Client: The target is the archaeal ribosome-associated translation inhibitor RaiA: MEEESRKLGGNIELSGFRDIDSSSMIVLKKIIGNHARRISELAKKMENLHIILKPIHQREKSEKYEVHAKVLDGGKVYASEAVDRNLFVAIDDVLKRVQREME

The starting nanobody, numbered sequentially like the target, is: EVQLVESGGGVVQPGGSLRLSCAASGFTISDSVMYWYRQAAGIERELIAYITSGGSTKYVDSVKGRFTISRDNSENTMYLQMNSLRAEDTGLYYCARSVFLFRLDGGIEADPDHWGQGTLVTVSS

Backbone model:
């Protein structure tokens, strides 16, 4: 039986979230934190989880969110991307996709 | 249950030194991000230093070179060595922890989920 390293406490870097309201950021951090715990269980030596919200054409009521995720694990990079009209759905999806890449 | 208990505060002269301790229980400090904050009267609590699970440390400019954060994993205890103390260092010092360190567009977004009760440091002549 393998025992995973107890390497919690890695960096979670968020880029492009400057314009997201504070109440949404509270919810996003919870979603991201829960996924980050699972990612660190899959990783050998998780160093960084980087989530990028791509710039989108603003202020249109039908805009979509494009998010990218990148995990740095002992020098190896895993990456994923997702698009959705709902930011919380896009974030959840991109993080599920990067986890599948690590399995 | 997660608990954090600070100790080591006291009254000290300018230029003096103190060592604060933060004893942790209910979790392993090397699996978390650990923080020191301070709060002067009439001011919001400010982050002054942190140590990541991997042992990397960071300090705000006002304490850099004077304060050193460290930990003893066998005692599950974090420390803050404070040297060259100044009157403006007076305040209530808190330890805190979070599981991950969030960075928002390059800036630190410390969001501790547990706090100690604080230990008072008074620097006066």
């Amino acid at each position: 039986m393998e025992e995973e390293s107890r390497k919690l406490g890695g960096n979670i870097e968020l880029s492009g979230f400057r314009d997201i309201d504070s109440s949404s950021m509270i919810v996003l951090k919870k979603i991201i934190g829960n996924h980050a715990r699972r990612i660190s269980e899959l990783a050998k030596k998780m160093e960084n989880l980087h989530i990028i919200l791509k710039p989108i054409h603003q202020r249109e009521k039908s805009e979509k969110y494009e998010v990218h995720a990148k995990v740095l694990d002992g020098g190896k990079v895993y990456a994923s991307e997702a698009v959705d009209r709902n930011l919380f759905v896009a974030i959840d999806d991109v993080l599920k996709r990067v986890q599948r890449e690590m399995e | 249950e997660v608990q954090l208990v600070e100790s080591g505060g006291g009254v000290v002269q300018p230029g003096g030194s103190l060592r604060l301790s933060c004893a942790a229980s209910g979790f392993t400090i090397s699996d978390s991000v650990m923080y020191w904050y301070r709060q002067a009267a009439g001011i919001e609590r400010e982050l002054i230093a942190y140590i990541t699970s991997g042992g990397s440390t960071k300090y705000v400019d006002s304490v850099k070179g004077r304060f050193t954060i460290s930990r003893d994993n066998s005692e599950n205890t974090m420390y803050l060595q404070m040297n060259s103390l100044r009157a403006e260092d007076t305040g209530l010092y808190y330890c805190a922890r979070s599981v991950f360190l969030f960075r928002l567009d390059g800036g630190i977004e410390a969001d501790p989920d547990h706090w100690g009760q604080g230990t008072l440091v008074t620097v006066s002549s």

Consultant: Every structure and effect I describe comes from a computed prediction of the interface, not from measurement.

Client: Tell me whether D105L affects how the binder binds the target.

Consultant: It seems to: predicted binding weakens. In the binder's CDR3 loop, D105 pairs its backbone with target L14, rests against S15 and hydrogen-bonds to the backbone of G16 and R18. Leucine only grazes L14, and its greasy side chain probably suits this polar backbone poorly.

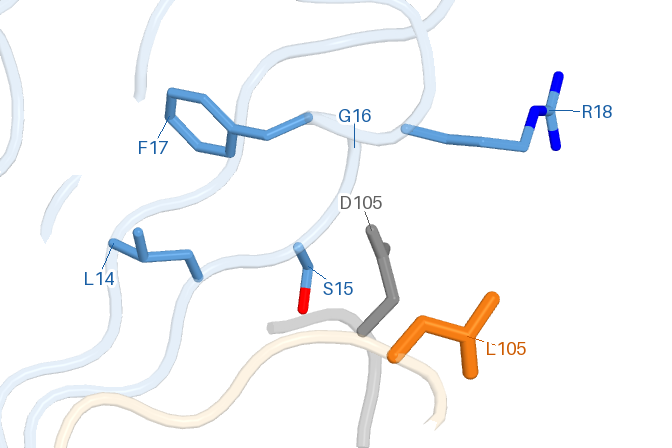
D105L beside target L14 to R18, with the old side chain gray, the new one orange and target residues blue. In every panel, a dashed line is a polar contact in that particular model; the text goes by what most predictions agree on, which may be fewer bonds.

Client: Would R103E help or hurt the interaction?

Consultant: Neither, really, in the prediction. Both residues make backbone hydrogen bonds with target strand residues I12 and L14. Glutamate adds a hydrogen bond to target N11 but puts a negative charge near E13, so the effects may cancel.

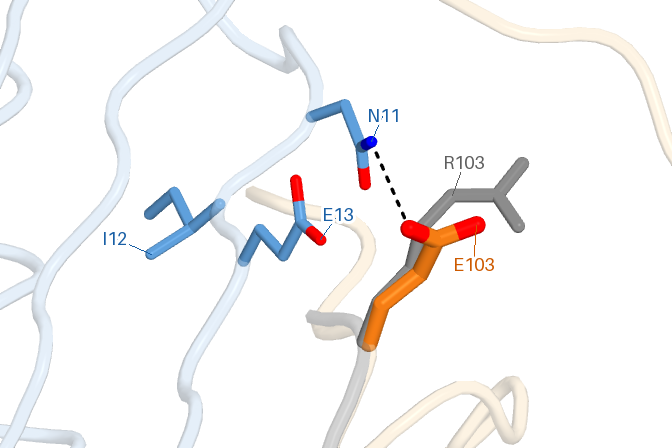
R103E beside target N11, I12 and E13.

Client: Does the L101F/D105A candidate bind more tightly or more loosely than the best design so far?

Consultant: Far more loosely, as modelled. Binder L101 normally bonds to the backbone of target I12, and alanine removes the acid beside target G16 and R18. No reliable pose emerges, and this pair alone cannot apportion the blame.

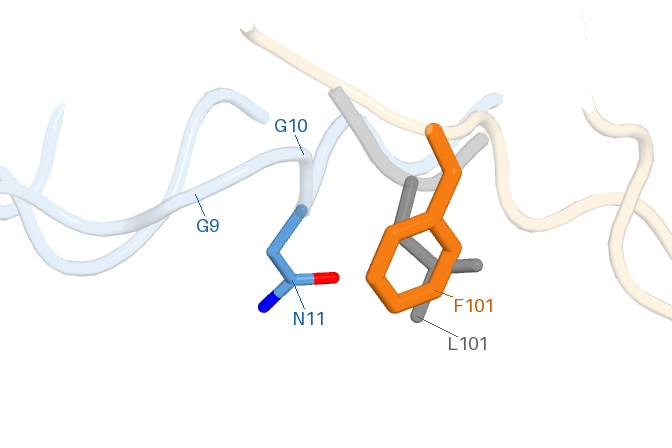
L101F beside target G9, G10 and N11.

Client: Does F102S make the association less stable?

Consultant: Yes, the predicted association is less stable. Binder F102 lies between the target's strand, at I12 and L14, and its helix, at K29 and I32. The new pose is uncertain, but small, polar serine probably leaves this largely hydrophobic groove unfilled.

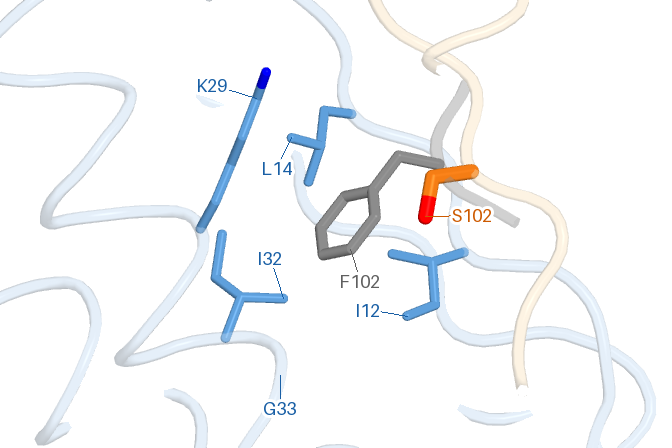
F102S among target I12, L14, K29 and I32.

Client: Which direction does binding move with D31N/D105G?

Consultant: Nowhere; predicted binding stays flat. Binder position 31, in CDR1, loses a faint touch on target G9, while G105 gives up the aspartate's hydrogen bonds and only brushes target L14. Unless D31N compensates, those bonds are dispensable, suggesting that leucine's earlier penalty involves more than losing them.

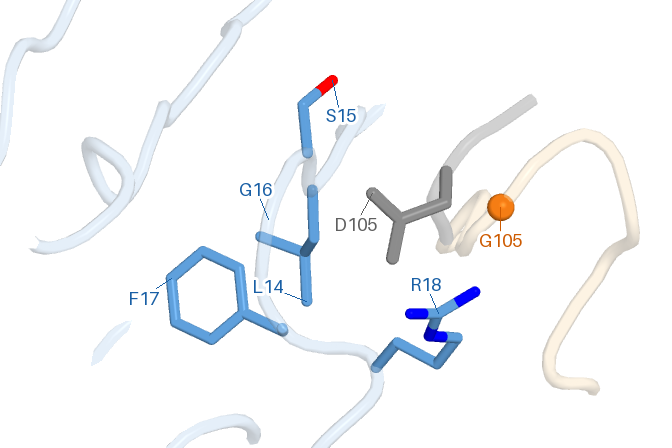
D105G beside target L14 to R18.

Client: Is F102D deleterious to binding?

Consultant: Yes, severely so in the prediction, which finds no dependable pose. The likely cost is replacing a ring packed against target I12, L14 and I32 with a charge that prefers water.

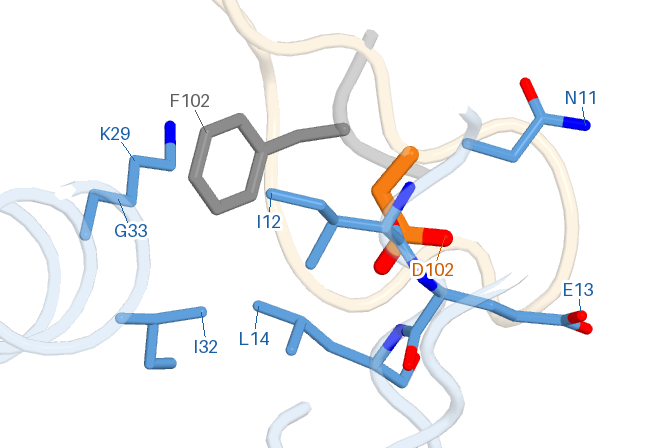
F102D laid onto the earlier design's pose, near target I12, L14, K29 and I32.

Client: Tell me whether F102P/R103V affects binding.

Consultant: It seems to: predicted binding weakens greatly, leaving the pose unresolved. Proline removes the ring from the groove and may distort the neighboring backbone, where binder R103 pairs with target I12 and L14. Valine's own effect is not separable.

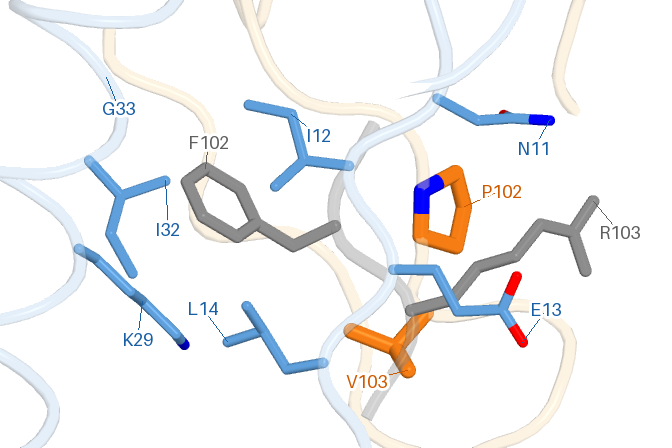
F102P/R103V laid onto the earlier design's pose, near target I12, E13, L14 and I32.

Client: Would F100N/F102Q help or hurt?

Consultant: Hurt, by a large predicted margin. Binder F100 sits against target G10, I12, A36 and R37, so both rings bridge strand and helix. The candidate cannot be placed reliably; polar amides presumably make poor substitutes for that nonpolar packing.

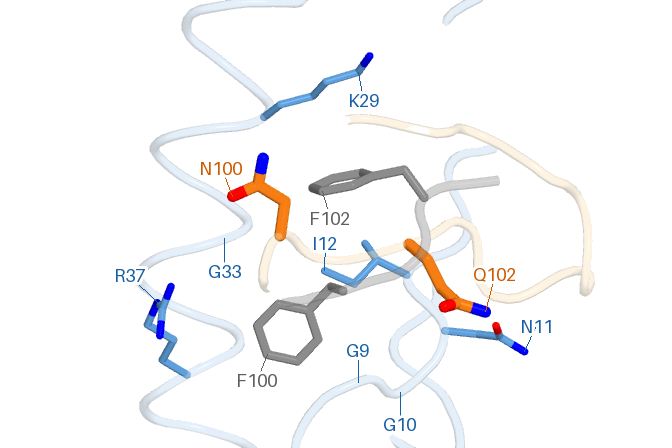
F100N/F102Q laid onto the earlier design's pose, near target G10, I12, K29 and R37.

Client: Does F102Q/L104F bind more tightly or more loosely?

Consultant: Much more loosely, by prediction. Binder L104 ordinarily contacts target L14 and F17. There is no trustworthy new pose, but a ring at 104 evidently does not rescue a design with glutamine at 102.

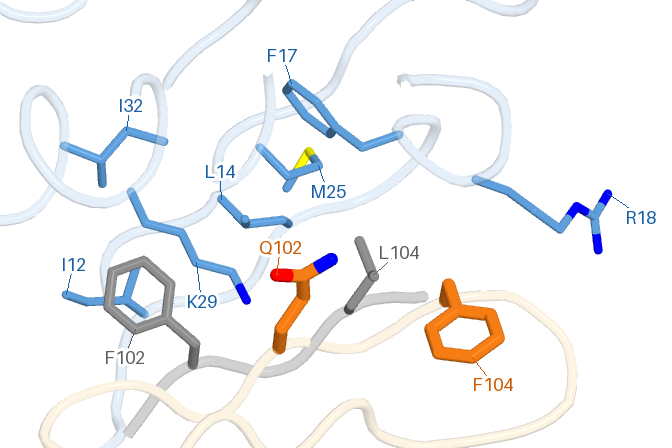
F102Q/L104F near target I12, L14, F17 and I32.

Client: Does L101F alone make the association less stable?

Consultant: Yes, modelled stability falls. Binder L101 holds target I12 through its backbone, and phenylalanine's placement is uncertain, so the contacts don't explain the loss. The drop is smaller than with L101F/D105A, suggesting that alanine adds harm in that pair.

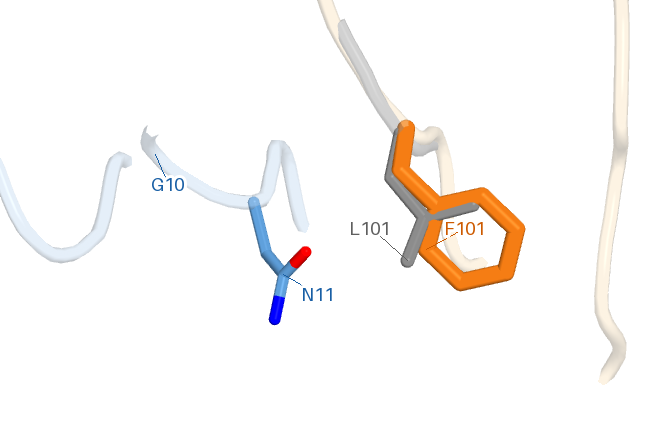
L101F beside target G10 and N11.

Client: Which direction does binding move with V99E/D105E?

Consultant: Upward in the prediction, so this replaces the starting sequence as the best design so far. Binder V99 merely leans on the target helix's R37, whereas E99 forms a salt bridge with it. E105 keeps the aspartate's contacts, adding packing against target R18 and a hydrogen bond to the F17 backbone. Binder R103 also gains a bond to target N11. Either edit could be responsible.

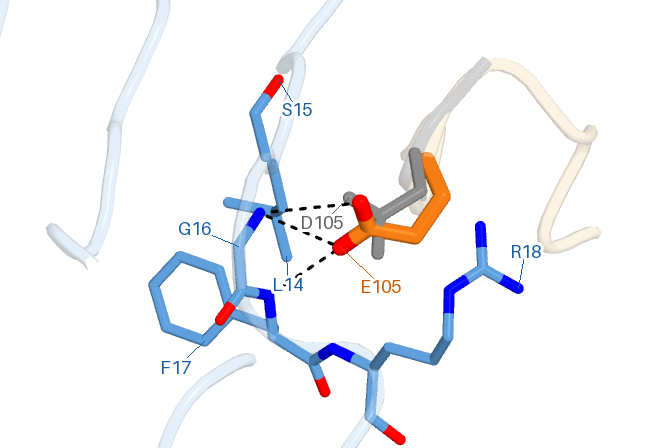
D105E beside target L14 to R18.

Client: With those carried forward, is S32L/E99D deleterious?

Consultant: No, it is predicted to be neutral. In CDR1, L32 reaches target L8 where serine has no steady partner. D99 keeps the salt bridge to target R37 and adds contacts with L8 and G9. Other contacts form too, but binder F102 loses target L14 and binder R103 loses target N11, perhaps offsetting them. Neither edit is kept.

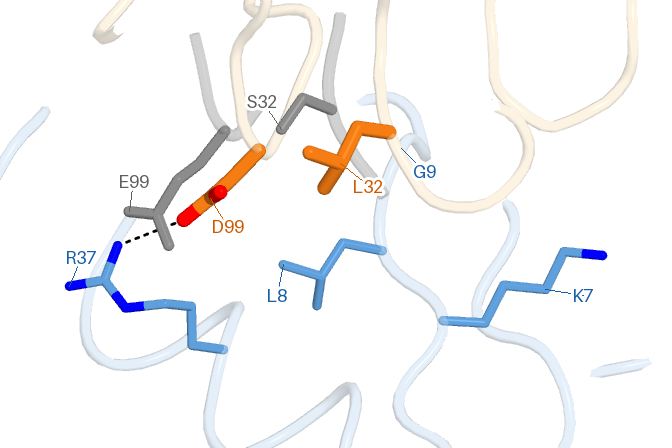
S32L/E99D near target L8, G9 and R37.

Client: Tell me whether F102V/L104I affects binding.

Consultant: It doesn't appear to, as modelled. The pose shifts: V102 retains only target I12 from the ring's contacts, and I104 keeps target L14 but loses M25, which L104 touches in the best design so far. The thinner packing doesn't explain this tolerance, but a ring at 102 seems unnecessary in this combination.

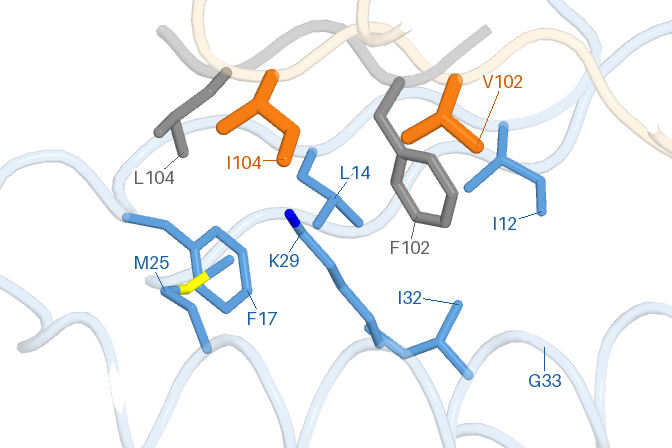
F102V/L104I near target I12, L14, M25 and I32.

Client: Would reverting with E105D help or hurt?

Consultant: Neither, really; computed binding is similar, and E105 stays. Aspartate still bonds to target L14, G16 and R18, though not F17. Since this candidate differs from the start only by V99E, the salt bridge to target R37 probably accounts for most of the earlier gain.

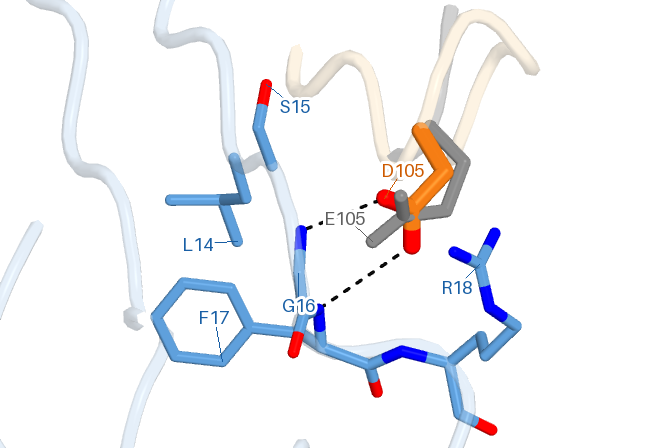
E105D beside target L14 to R18.

Client: Does F102A/R103H bind more tightly or more loosely?

Consultant: Far more loosely, according to the prediction, with no convincing pose. Alanine offers the groove little to pack against, and histidine may disturb the contacts of binder R103 with target N11 and E13. Earlier candidates cast suspicion on F102A, but it is not isolated here.

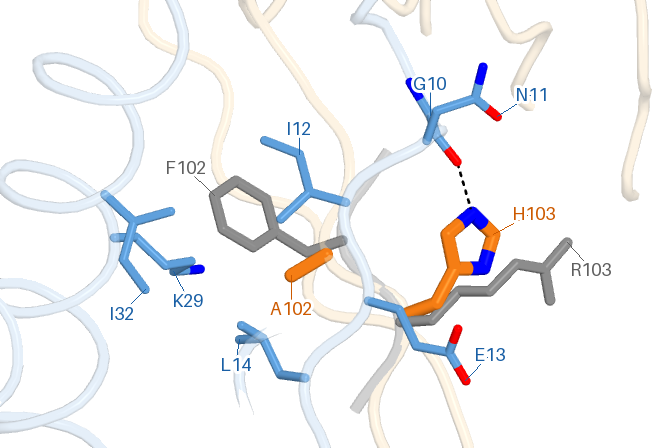
F102A/R103H near target N11, I12, E13, L14 and I32.

Client: Does R103G/L104V make the association less stable?

Consultant: No, the predicted association becomes more stable, and both edits join the best design so far. G103 loses arginine's contacts with target N11 and E13 but keeps the backbone bonds to I12 and L14, while V104 still meets target L14 and M25. The pose shifts, and binder L101 gains packing against target G10 and hydrogen bonds to N11. Smaller side chains may let CDR3 settle along the strand, though neither edit earns the credit alone.

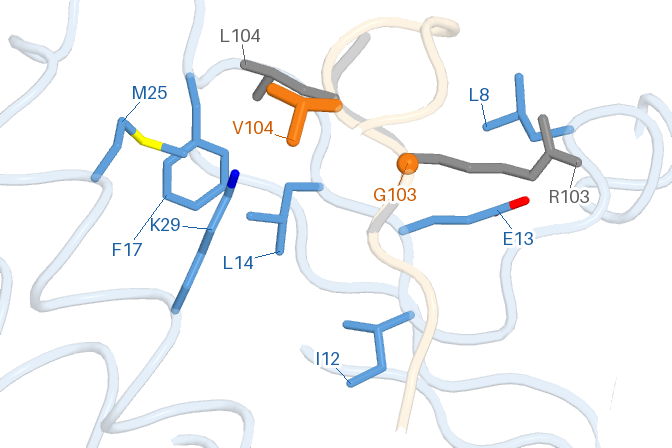
R103G/L104V near target I12, E13, L14 and M25.

Client: Which direction does binding move with F102L/I108L?

Consultant: Downward, as computed. In a shifted pose, L102 reaches target I12, L14 and K29 but misses I32. Binder position 108 trades a glancing contact with target G10 for one with K7, and binder F100 picks up target S40. Losing I32 might matter, but F102V/L104I loses it without penalty, so the cause is unclear.

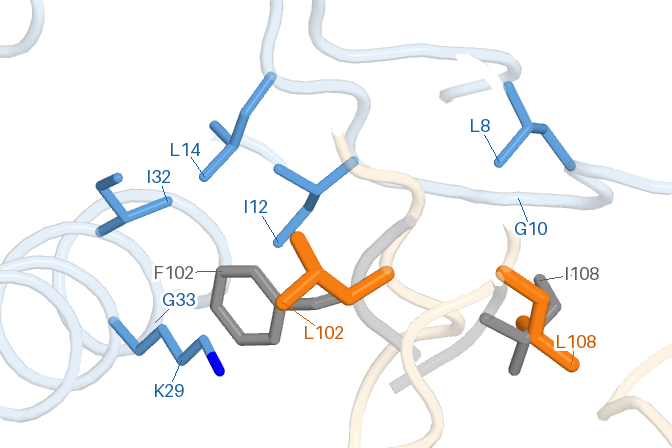
F102L/I108L near target G10, I12, L14, K29 and I32.

Client: Is K58F/E105L deleterious?

Consultant: Yes, it is predicted to be. Binder position 58, in CDR2, has no lasting target contact with either residue. L105 loses glutamate's hydrogen bonds to target L14, G16, F17 and R18, and simply rests against R18. The resemblance to D105L points to the leucine, although K58F may contribute.

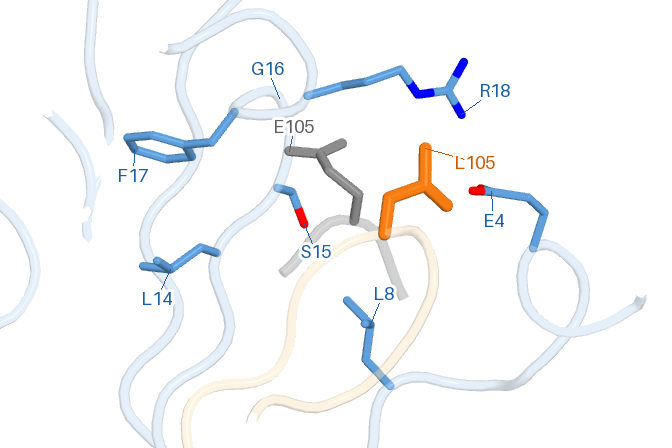
E105L beside target L14 to R18.

Client: Tell me whether T52L affects binding.

Consultant: It seems to: predicted binding improves greatly, and the edit is kept. In CDR2, T52 only skims target G9, whereas leucine packs against G10 and N11. Glycine leaves the target's backbone accessible, and the longer nonpolar side chain probably covers it better, extending the interface beyond CDR3.

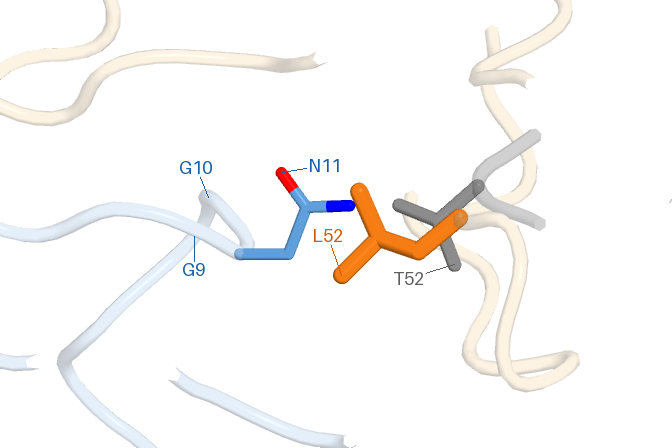
T52L beside target G9, G10 and N11.

Client: Which design is best overall?

Consultant: The one carrying T52L/V99E/R103G/L104V/D105E, which has a confidently modelled interface and is predicted to bind far better than the start: EVQLVESGGGVVQPGGSLRLSCAASGFTISDSVMYWYRQAAGIERELIAYILSGGSTKYVDSVKGRFTISRDNSENTMYLQMNSLRAEDTGLYYCARSEFLFGVEGGIEADPDHWGQGTLVTVSS

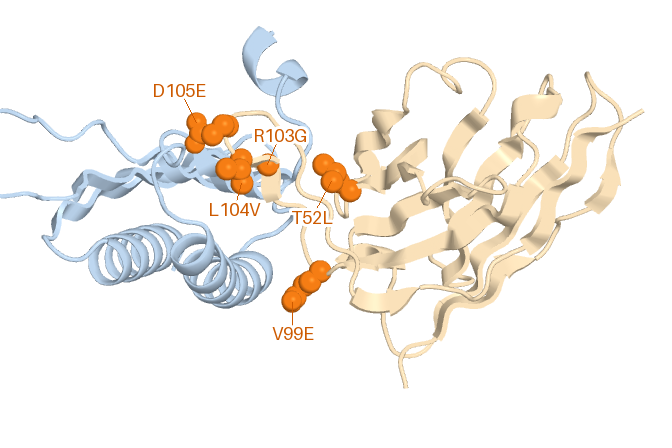
The final complex, with the target pale blue, the binder pale orange and side chains that differ from the start as orange spheres.

Client: What does this target want from a binder?

Consultant: The predictions favor a CDR3 whose backbone, at 101, 103 and 105, pairs with the target along N11, I12 and L14. The intervening side chains supply hydrophobic packing: F100 against target I12, A36, R37 and M46, F102 in the groove between strand and helix, and an aliphatic residue at 104 against target L14 and M25. Position 103 can do without a side chain, at least alongside V104.

Around that core, they favor an acid at binder 99 facing target R37, while binder E109, never varied, pairs with target K29. Either acid suits 105. Leucine at 52, against target G10 and N11, gives the clearest predicted gain from a single edit, with binder Y50 and S53 hydrogen-bonding to the same loop.

They disfavor polar or charged residues at 102, phenylalanine at 101 and leucine at 105. Alanine, proline and leucine at 102, and asparagine at 100, also fare poorly, though only in paired edits. Valine at 102 is tolerated alongside I104, but phenylalanine remains the best-supported choice.